Student: The target is the sulfur carrier protein ThiS from Methylophaga: MQAESIQPISLILNEQPVETTNFNLQVFLAEHSWTEGRFVVVINDNIIAKSAHPTYQLSAGDRIDVLSPISGG

The starting minibinder is: GRIEIRYDDPAITRAIVYPLPLGYAVLRVESPNAEPLFMLVNTSLPKETFTEDRVFDGRRYRFEFVIDNGDLTVNITRLQ

Backbone model:
Amino acid sequence: MQAESIQPISLILNEQPVETTNFNLQVFLAEHSWTEGRFVVVINDNIIAKSAHPTYQLSAGDRIDVLSPISGG
Amino acid sequence: GRIEIRYDDPAITRAIVYPLPLGYAVLRVESPNAEPLFMLVNTSLPKETFTEDRVFDGRRYRFEFVIDNGDLTVNITRLQ
């Protein structure tokens, strides 16, 4: 059932094109299995604090880098 | 902790470290013709030295991270 039409947006996640209807950053990250562990999100060259994830809204064309610790932590 | 960054290639126009909670830090490296390179490091390790090689803006670099009780030294060496 389609109560309303939600158009997907195109993003770049870790250098790969993706489409999503999940415009909330926290929900988007969970869609791509980023729910646990230590990681840092950079959007359009800006570090996005974890406290901002639940309220950050994605826009078409956003470039998202999800960083994992290189030393294995 | 103290942070020191050393790099030998003038093509690198800026290198900076952003401290984060829980002893993490992000290294940001800039070059005129590329999007910045970001690397996430855990600096809370007691004493650790490790390297990571990356191609950035068409040039190959070795990043050496020297961690000593919250102090971080980053050495960036051009390889190719």
């Amino acid at each position: 059932m389609q109560a309303e039409s939600i158009q997907p947006i195109s993003l770049i996640l870790n250098e790969q094109p993706v489409e999503t209807t999940n415009f909330n950053l926290q929900v988007f990250l969970a869609e791509h299995s980023w729910t646990e562990g230590r990681f840092v999100v950079v959007i359009n060259d800006n570090i996005i604090a974890k406290s901002a994830h639940p309220t950050y809204q994605l826009s078409a064309g956003d470039r998202i880098d999800v960083l994992s610790p290189i030393s294995g932590g | 902790g103290r942070i020191e960054i050393r790099y030998d290639d003038p093509a690198i126009t800026r290198a900076i470290v952003y401290p984060l909670p829980l002893g993490y830090a992000v290294l940001r490296v800039e070059s005129p013709n590329a999007e910045p390179l970001f690397m996430l490091v855990n600096t809370s390790l007691p004493k650790e030295t490790f390297t990571e090689d990356r191609v950035f803006d068409g040039r190959r670099y070795r990043f050496e991270f020297v961690i000593d009780n919250g102090d971080l030294t980053v050495n960036i060496t051009r390889l190719q």

All structures here are modelled, so every effect on binding is a prediction rather than a measurement.

The first trial makes the binder edit L40I. Which binds more tightly, the variant or its parent?

Tutor: The parent, by a large predicted margin. Its L40, on strand 4, rests against target F39, V40, L67, S68 and P69 and shares a backbone hydrogen bond with target I70. Isoleucine gives no reliable binding pose. Branching nearer the backbone may spoil that close fit.

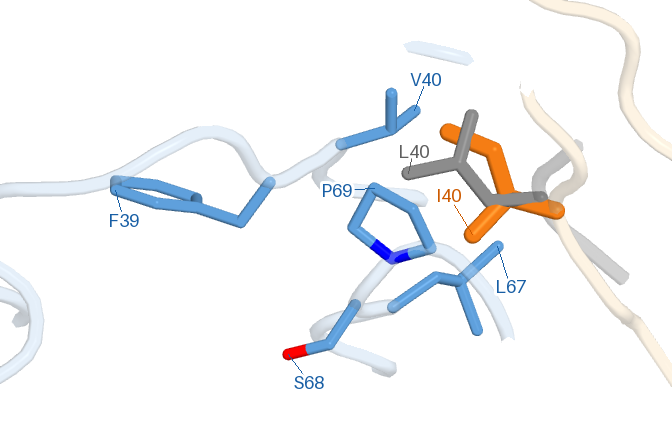
L40I beside target F39, V40, L67, S68 and P69, with the old side chain gray, the new one orange and target residues blue. In every panel, a dashed line is a polar contact in that particular model; the discussion ignores those that don't recur across predictions.

Student: Would dropping F38M with E52I mean missing a better binder?

Tutor: No, predicted binding is about the same, so the parent stays. Methionine at binder position 38 covers target V42, D45 and L67 as phenylalanine does, suggesting the ring is dispensable. Binder position 52 only grazes target I70 either way.

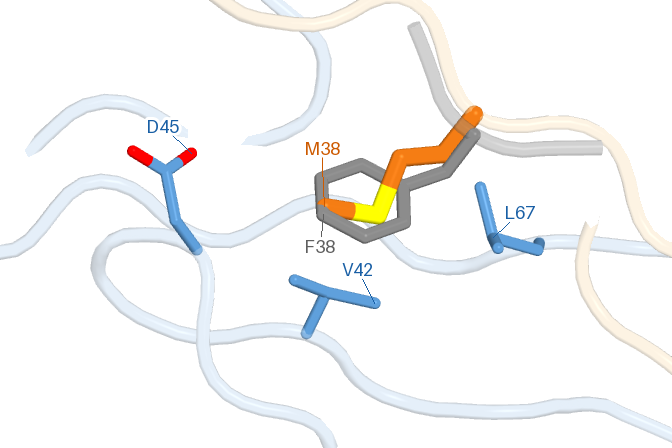
F38M beside target V42, D45 and L67.

Student: If E48K were built, would it beat the parent?

Tutor: Yes, it is predicted to, and it becomes the parent. Binder E48, on strand 5, has no lasting target contact, while lysine reaches target G72 and donates a hydrogen bond to its backbone. Elsewhere, a like-charge approach between binder E35 and target D45 disappears. Either change could help.

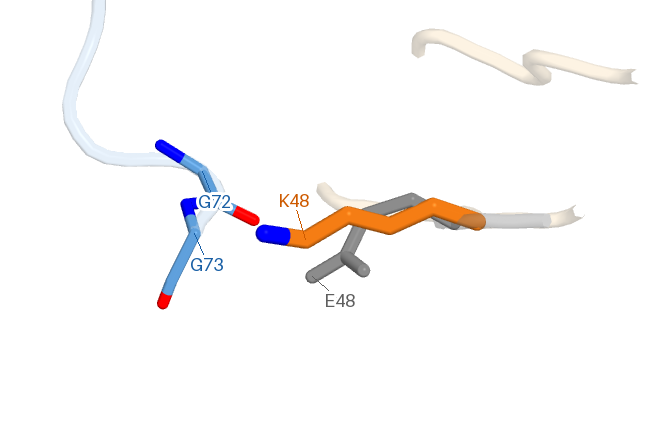
E48K beside target G72 and G73.

Student: Would R28Y with M39Y be preferred over this parent?

Tutor: No, the parent is expected to bind far better. Its R28 hydrogen-bonds to the backbone of target D45, and its M39 touches target I70. The variant cannot be placed with confidence. Two rigid rings may fit poorly, though this trial cannot separate their effects.

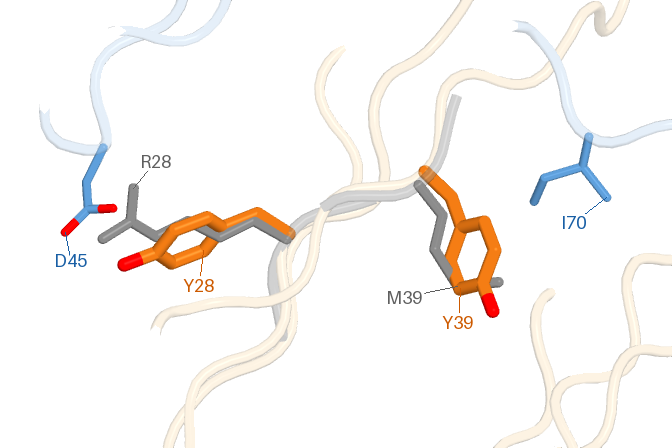
R28Y and M39Y laid onto the parent's pose, near target D45 and I70.

Student: What's the verdict on E35R with P36D?

Tutor: Neutral in the predictions, so neither is kept. In this binder loop, R35 trades a salt bridge with target R63 for bridges with target E15 and D65, while staying near R63's positive charge. Binder D36 touches target D45 as proline does, but puts acid beside acid. Binder K48 also loses its hydrogen bond. Gains and costs may cancel.

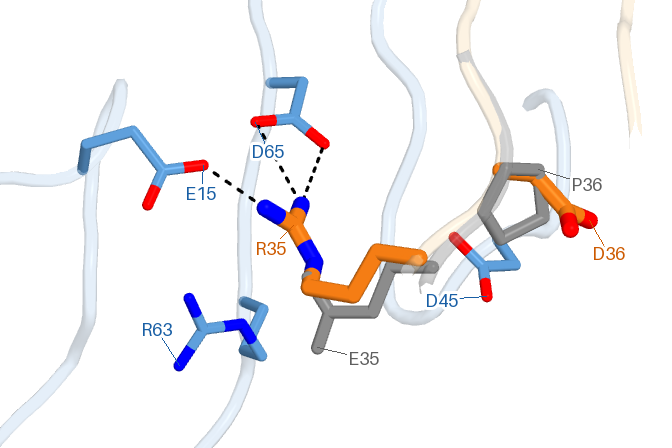
E35R and P36D among target E15, D45, R63 and D65.

Student: After T49I and T51I, does binding go down?

Tutor: No, predicted binding stays level, and the parent stands. Neither strand 5 position holds a target contact as threonine or isoleucine. Binder K48 lets go of target G72 without evident cost, so that contact may matter little.

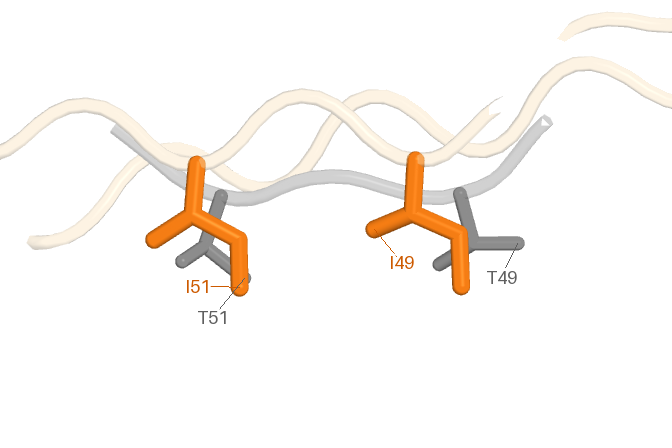
T49I and T51I, with no target residue close enough to draw.

Student: Compare F50T with the parent: which binds more tightly?

Tutor: Neither, as modelled, so F50 stays. This strand 5 phenylalanine lies against target I70 and G72, whereas the smaller threonine only brushes target I70 and S71. Binder V26 also loses touch with target V40, and binder K48 loses its hydrogen bond. A large ring seems unnecessary here.

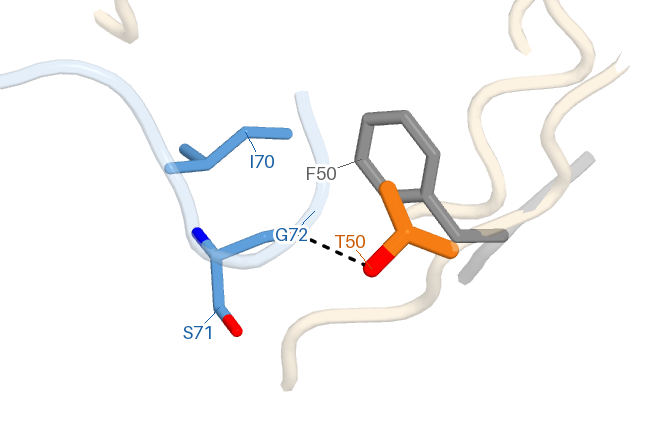
F50T beside target I70, S71 and G72.

Student: If I set aside M39Q with K48R, am I overlooking a better binder?

Tutor: No, drop it; predicted binding declines sharply. The parent's M39 meets target I70 and its K48 bonds to target G72, but the variant has no dependable pose. Polar glutamine may suit that isoleucine poorly, though the arginine could also be responsible.

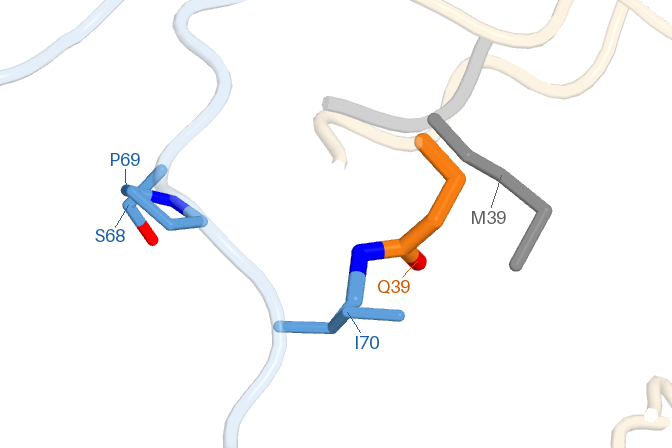
M39Q near target S68, P69 and I70.

Student: Suppose V26M with L40N were made. Would it outdo the parent?

Tutor: It is predicted to fall far short. Binder V26, on strand 3, sits against target V40, I47 and L67, a hydrophobic patch it partly shares with binder L40. No convincing complex emerges after the edits. Methionine may crowd the patch, or asparagine may bury a polar group without a partner.

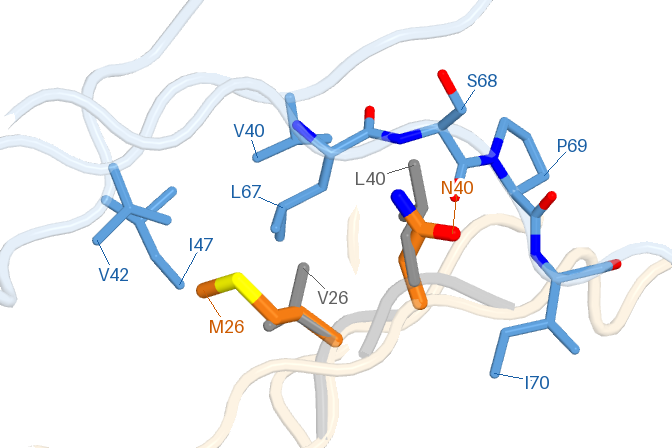
V26M and L40N laid onto the parent's pose, near target V40, I47, L67 and P69.

Student: Is M39W preferable to the parent for engaging the target?

Tutor: No, neither is predicted to bind better, and M39 stays. Tryptophan keeps the contact with target I70, although binder K48 leaves target G72. This strand 4 position apparently has room for a large nonpolar group, so size alone at 39 is unlikely to explain the earlier tyrosine pair.

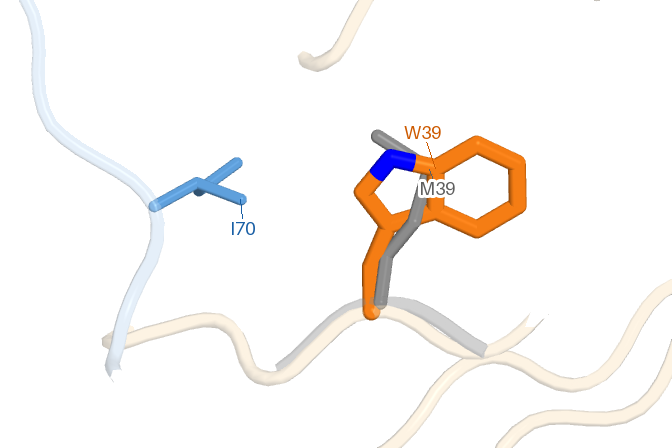
M39W beside target I70.

Student: How do F38E and F65V fare together?

Tutor: Unfavorably, with far weaker predicted binding. Binder F38 covers target V42, D45 and L67, and binder F65, on strand 6, meets target I70. The variant's placement is uncertain. Unlike the tolerated methionine, glutamate would bring negative charge to hydrophobic residues and an aspartate, while valine may leave a gap. Either could hurt.

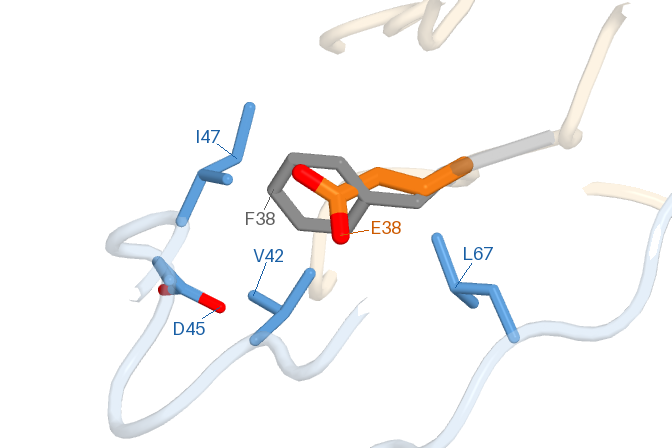
F38E laid onto the parent's pose, near target V42, D45, I47 and L67.

Student: Does binding fall after Y18W and R54L?

Tutor: Yes, it is predicted to fall. On binder strand 2, tryptophan touches target I47 as tyrosine does, while position 54 loses a glancing contact with target I70. Elsewhere, binder V26 parts from target V40, and binder E35 loses its bridge to target R63 and approaches target D45. These indirect shifts may explain the decline.

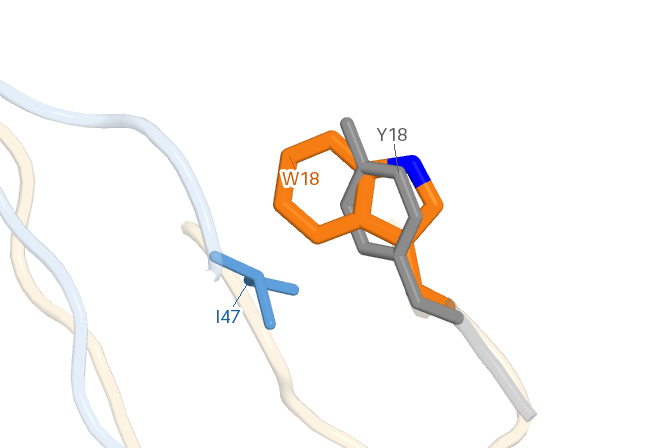
Y18W beside target I47.

Student: Between E52K and the parent, which holds the target more tightly?

Tutor: They look equivalent in the predictions, so E52 stays. Lysine keeps the contact this parent's glutamate makes with target I70 and adds a hydrogen bond to the backbone of target S71. That bond may do little more than replace one with water.

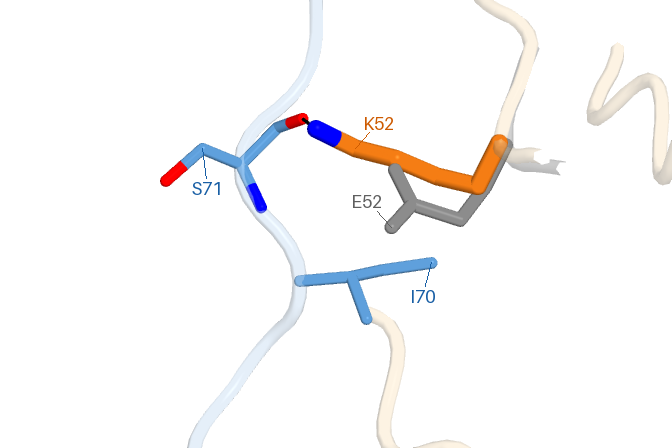
E52K beside target I70 and S71.

Student: What about R28Y alone? Would leaving it out cost me a better binder?

Tutor: No, its predicted binding is far weaker. From binder strand 3, arginine donates a hydrogen bond to the backbone of target D45, whereas tyrosine finds no stable contact. Binder E35 also nears that aspartate, and binder V26 loses target V40. Arginine's reach seems important, and this edit could suffice to explain the tyrosine pair's result.

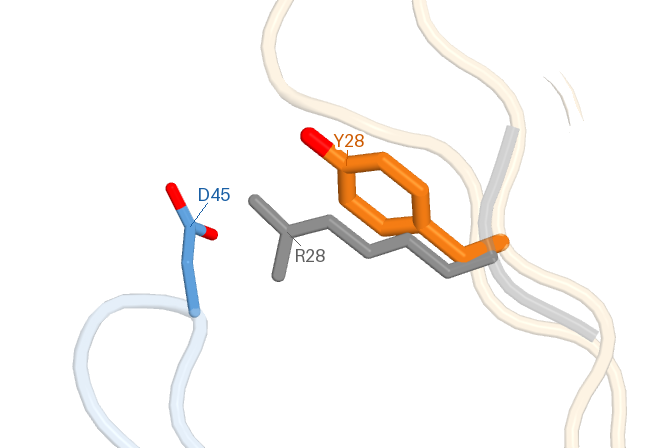
R28Y beside target D45.

Student: If built, would E35Q with F50I beat the parent?

Tutor: Yes, it is expected to, and both edits join E48K in the new parent. Binder Q35 replaces the salt bridge to target R63 with a hydrogen bond, removing negative charge from an acidic neighborhood. Binder I50 keeps target I70 and G72 and adds S71. Either edit may supply the gain, which comes despite binder M39 and K48 losing their target contacts.

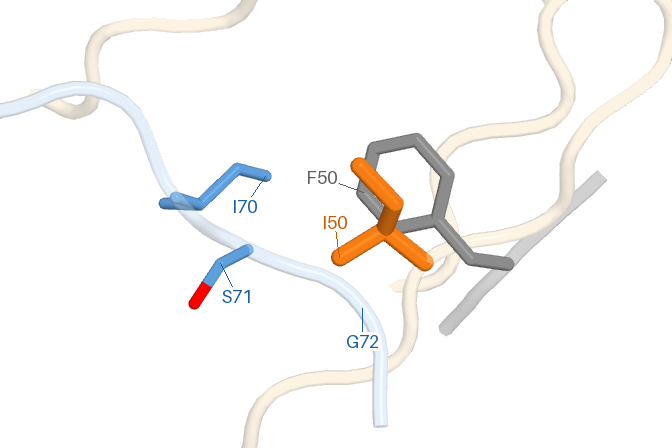
F50I beside target I70, S71 and G72.

Student: Would I50K with F65G be favored over that parent?

Tutor: No, the parent's computed binding is far stronger. Lysine at 50 retains only target I70, and glycine at 65 has no side chain to reach that residue. Binder R28 also loses its bond to target D45. Thinner hydrophobic cover around target I70, or a strand loosened by glycine, could be the cause.

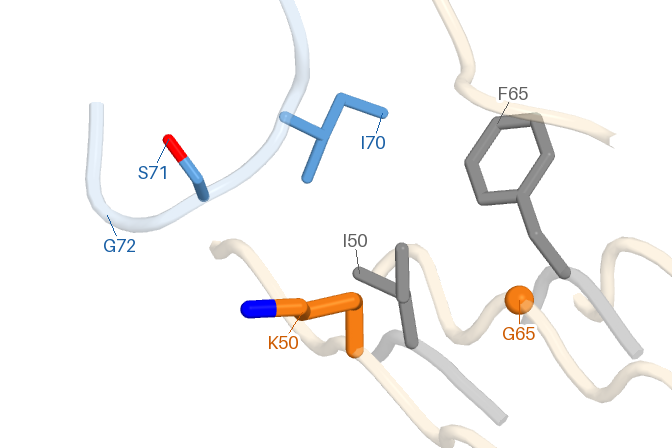
I50K and F65G near target I70, S71 and G72.

Student: What's the verdict on V26Y with F65I?

Tutor: Unfavorable, with a large predicted loss. The parent's V26 fits against target V40, I47 and L67, and its F65 against target I70; the variant yields no trustworthy pose. Tyrosine may be too bulky. Every trial that enlarges 26 or shrinks 65 fares badly, but none isolates either position.

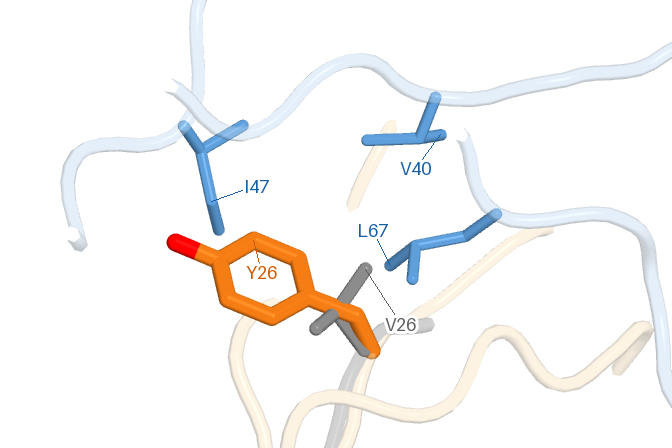
V26Y laid onto the parent's pose, near target V40, I47 and L67.

Student: With L22D and Q35R, does binding go down?

Tutor: No, predicted binding goes up, and both edits are kept. Binder loop residue L22 hardly reaches target R38, while aspartate forms a salt bridge with it. Binder R35 gives up the hydrogen bond to target R63 and sits near its like charge, but bridges to target E15, D45 and D65. Binder M39 regains target I70, while binder V26 loses target L67. Charge matching plausibly helps, though neither edit can take sole credit. Unlike the earlier, neutral R35 variant, this one has no aspartate at binder position 36.

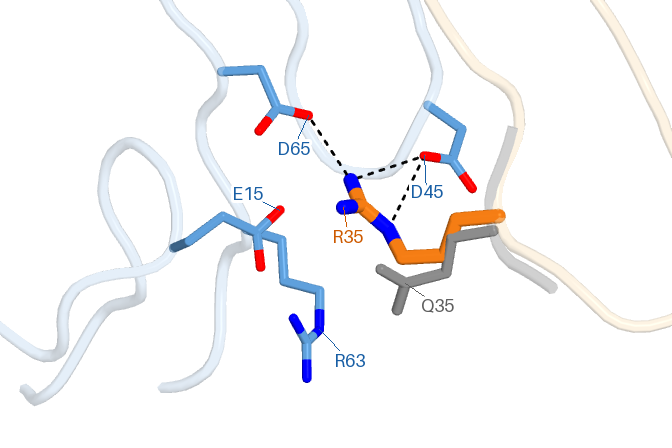
Q35R among target E15, D45, R63 and D65.

Student: Which design is best overall?

Tutor: The one carrying L22D, E35R, E48K and F50I relative to the start. It is predicted to bind far better than the start, with a confidently modelled interface: GRIEIRYDDPAITRAIVYPLPDGYAVLRVESPNARPLFMLVNTSLPKKTITEDRVFDGRRYRFEFVIDNGDLTVNITRLQ

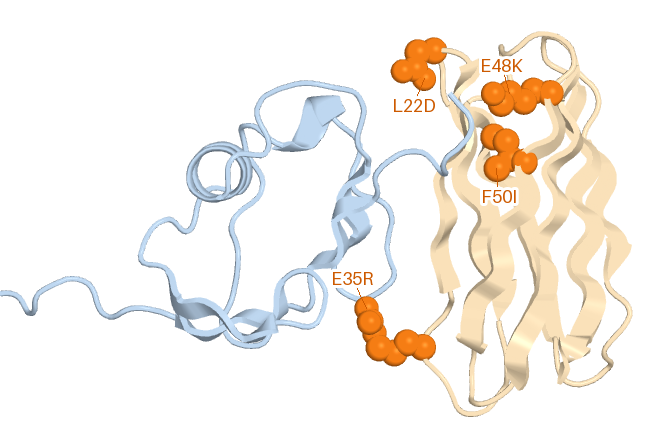
The final complex, with the target pale blue, the binder pale orange and side chains that differ from the start as orange spheres.

Student: What does this target want from a binder?

Tutor: The predictions favor a hydrophobic sheet face against target V40, V42, I47 and L67. On the binder, that means leucine at 40, probably a small valine at 26, and phenylalanine or methionine at 38. Binder R28 should keep its bond to the backbone of target D45. Around target I70, they favor keeping binder F65, with methionine or tryptophan at 39 and isoleucine at the more tolerant position 50.

In the binder's loops, they favor aspartate at 22 facing target R38, together with arginine at 35 facing target E15, D45 and D65. Lysine is preferred to glutamate at binder position 48, although its contact does not persist.

The clearest edits to avoid are L40I and R28Y. With less certainty, the paired trials also argue against bulk at 26, an acid at 38, polar amides at 39 or 40, and smaller side chains at 65.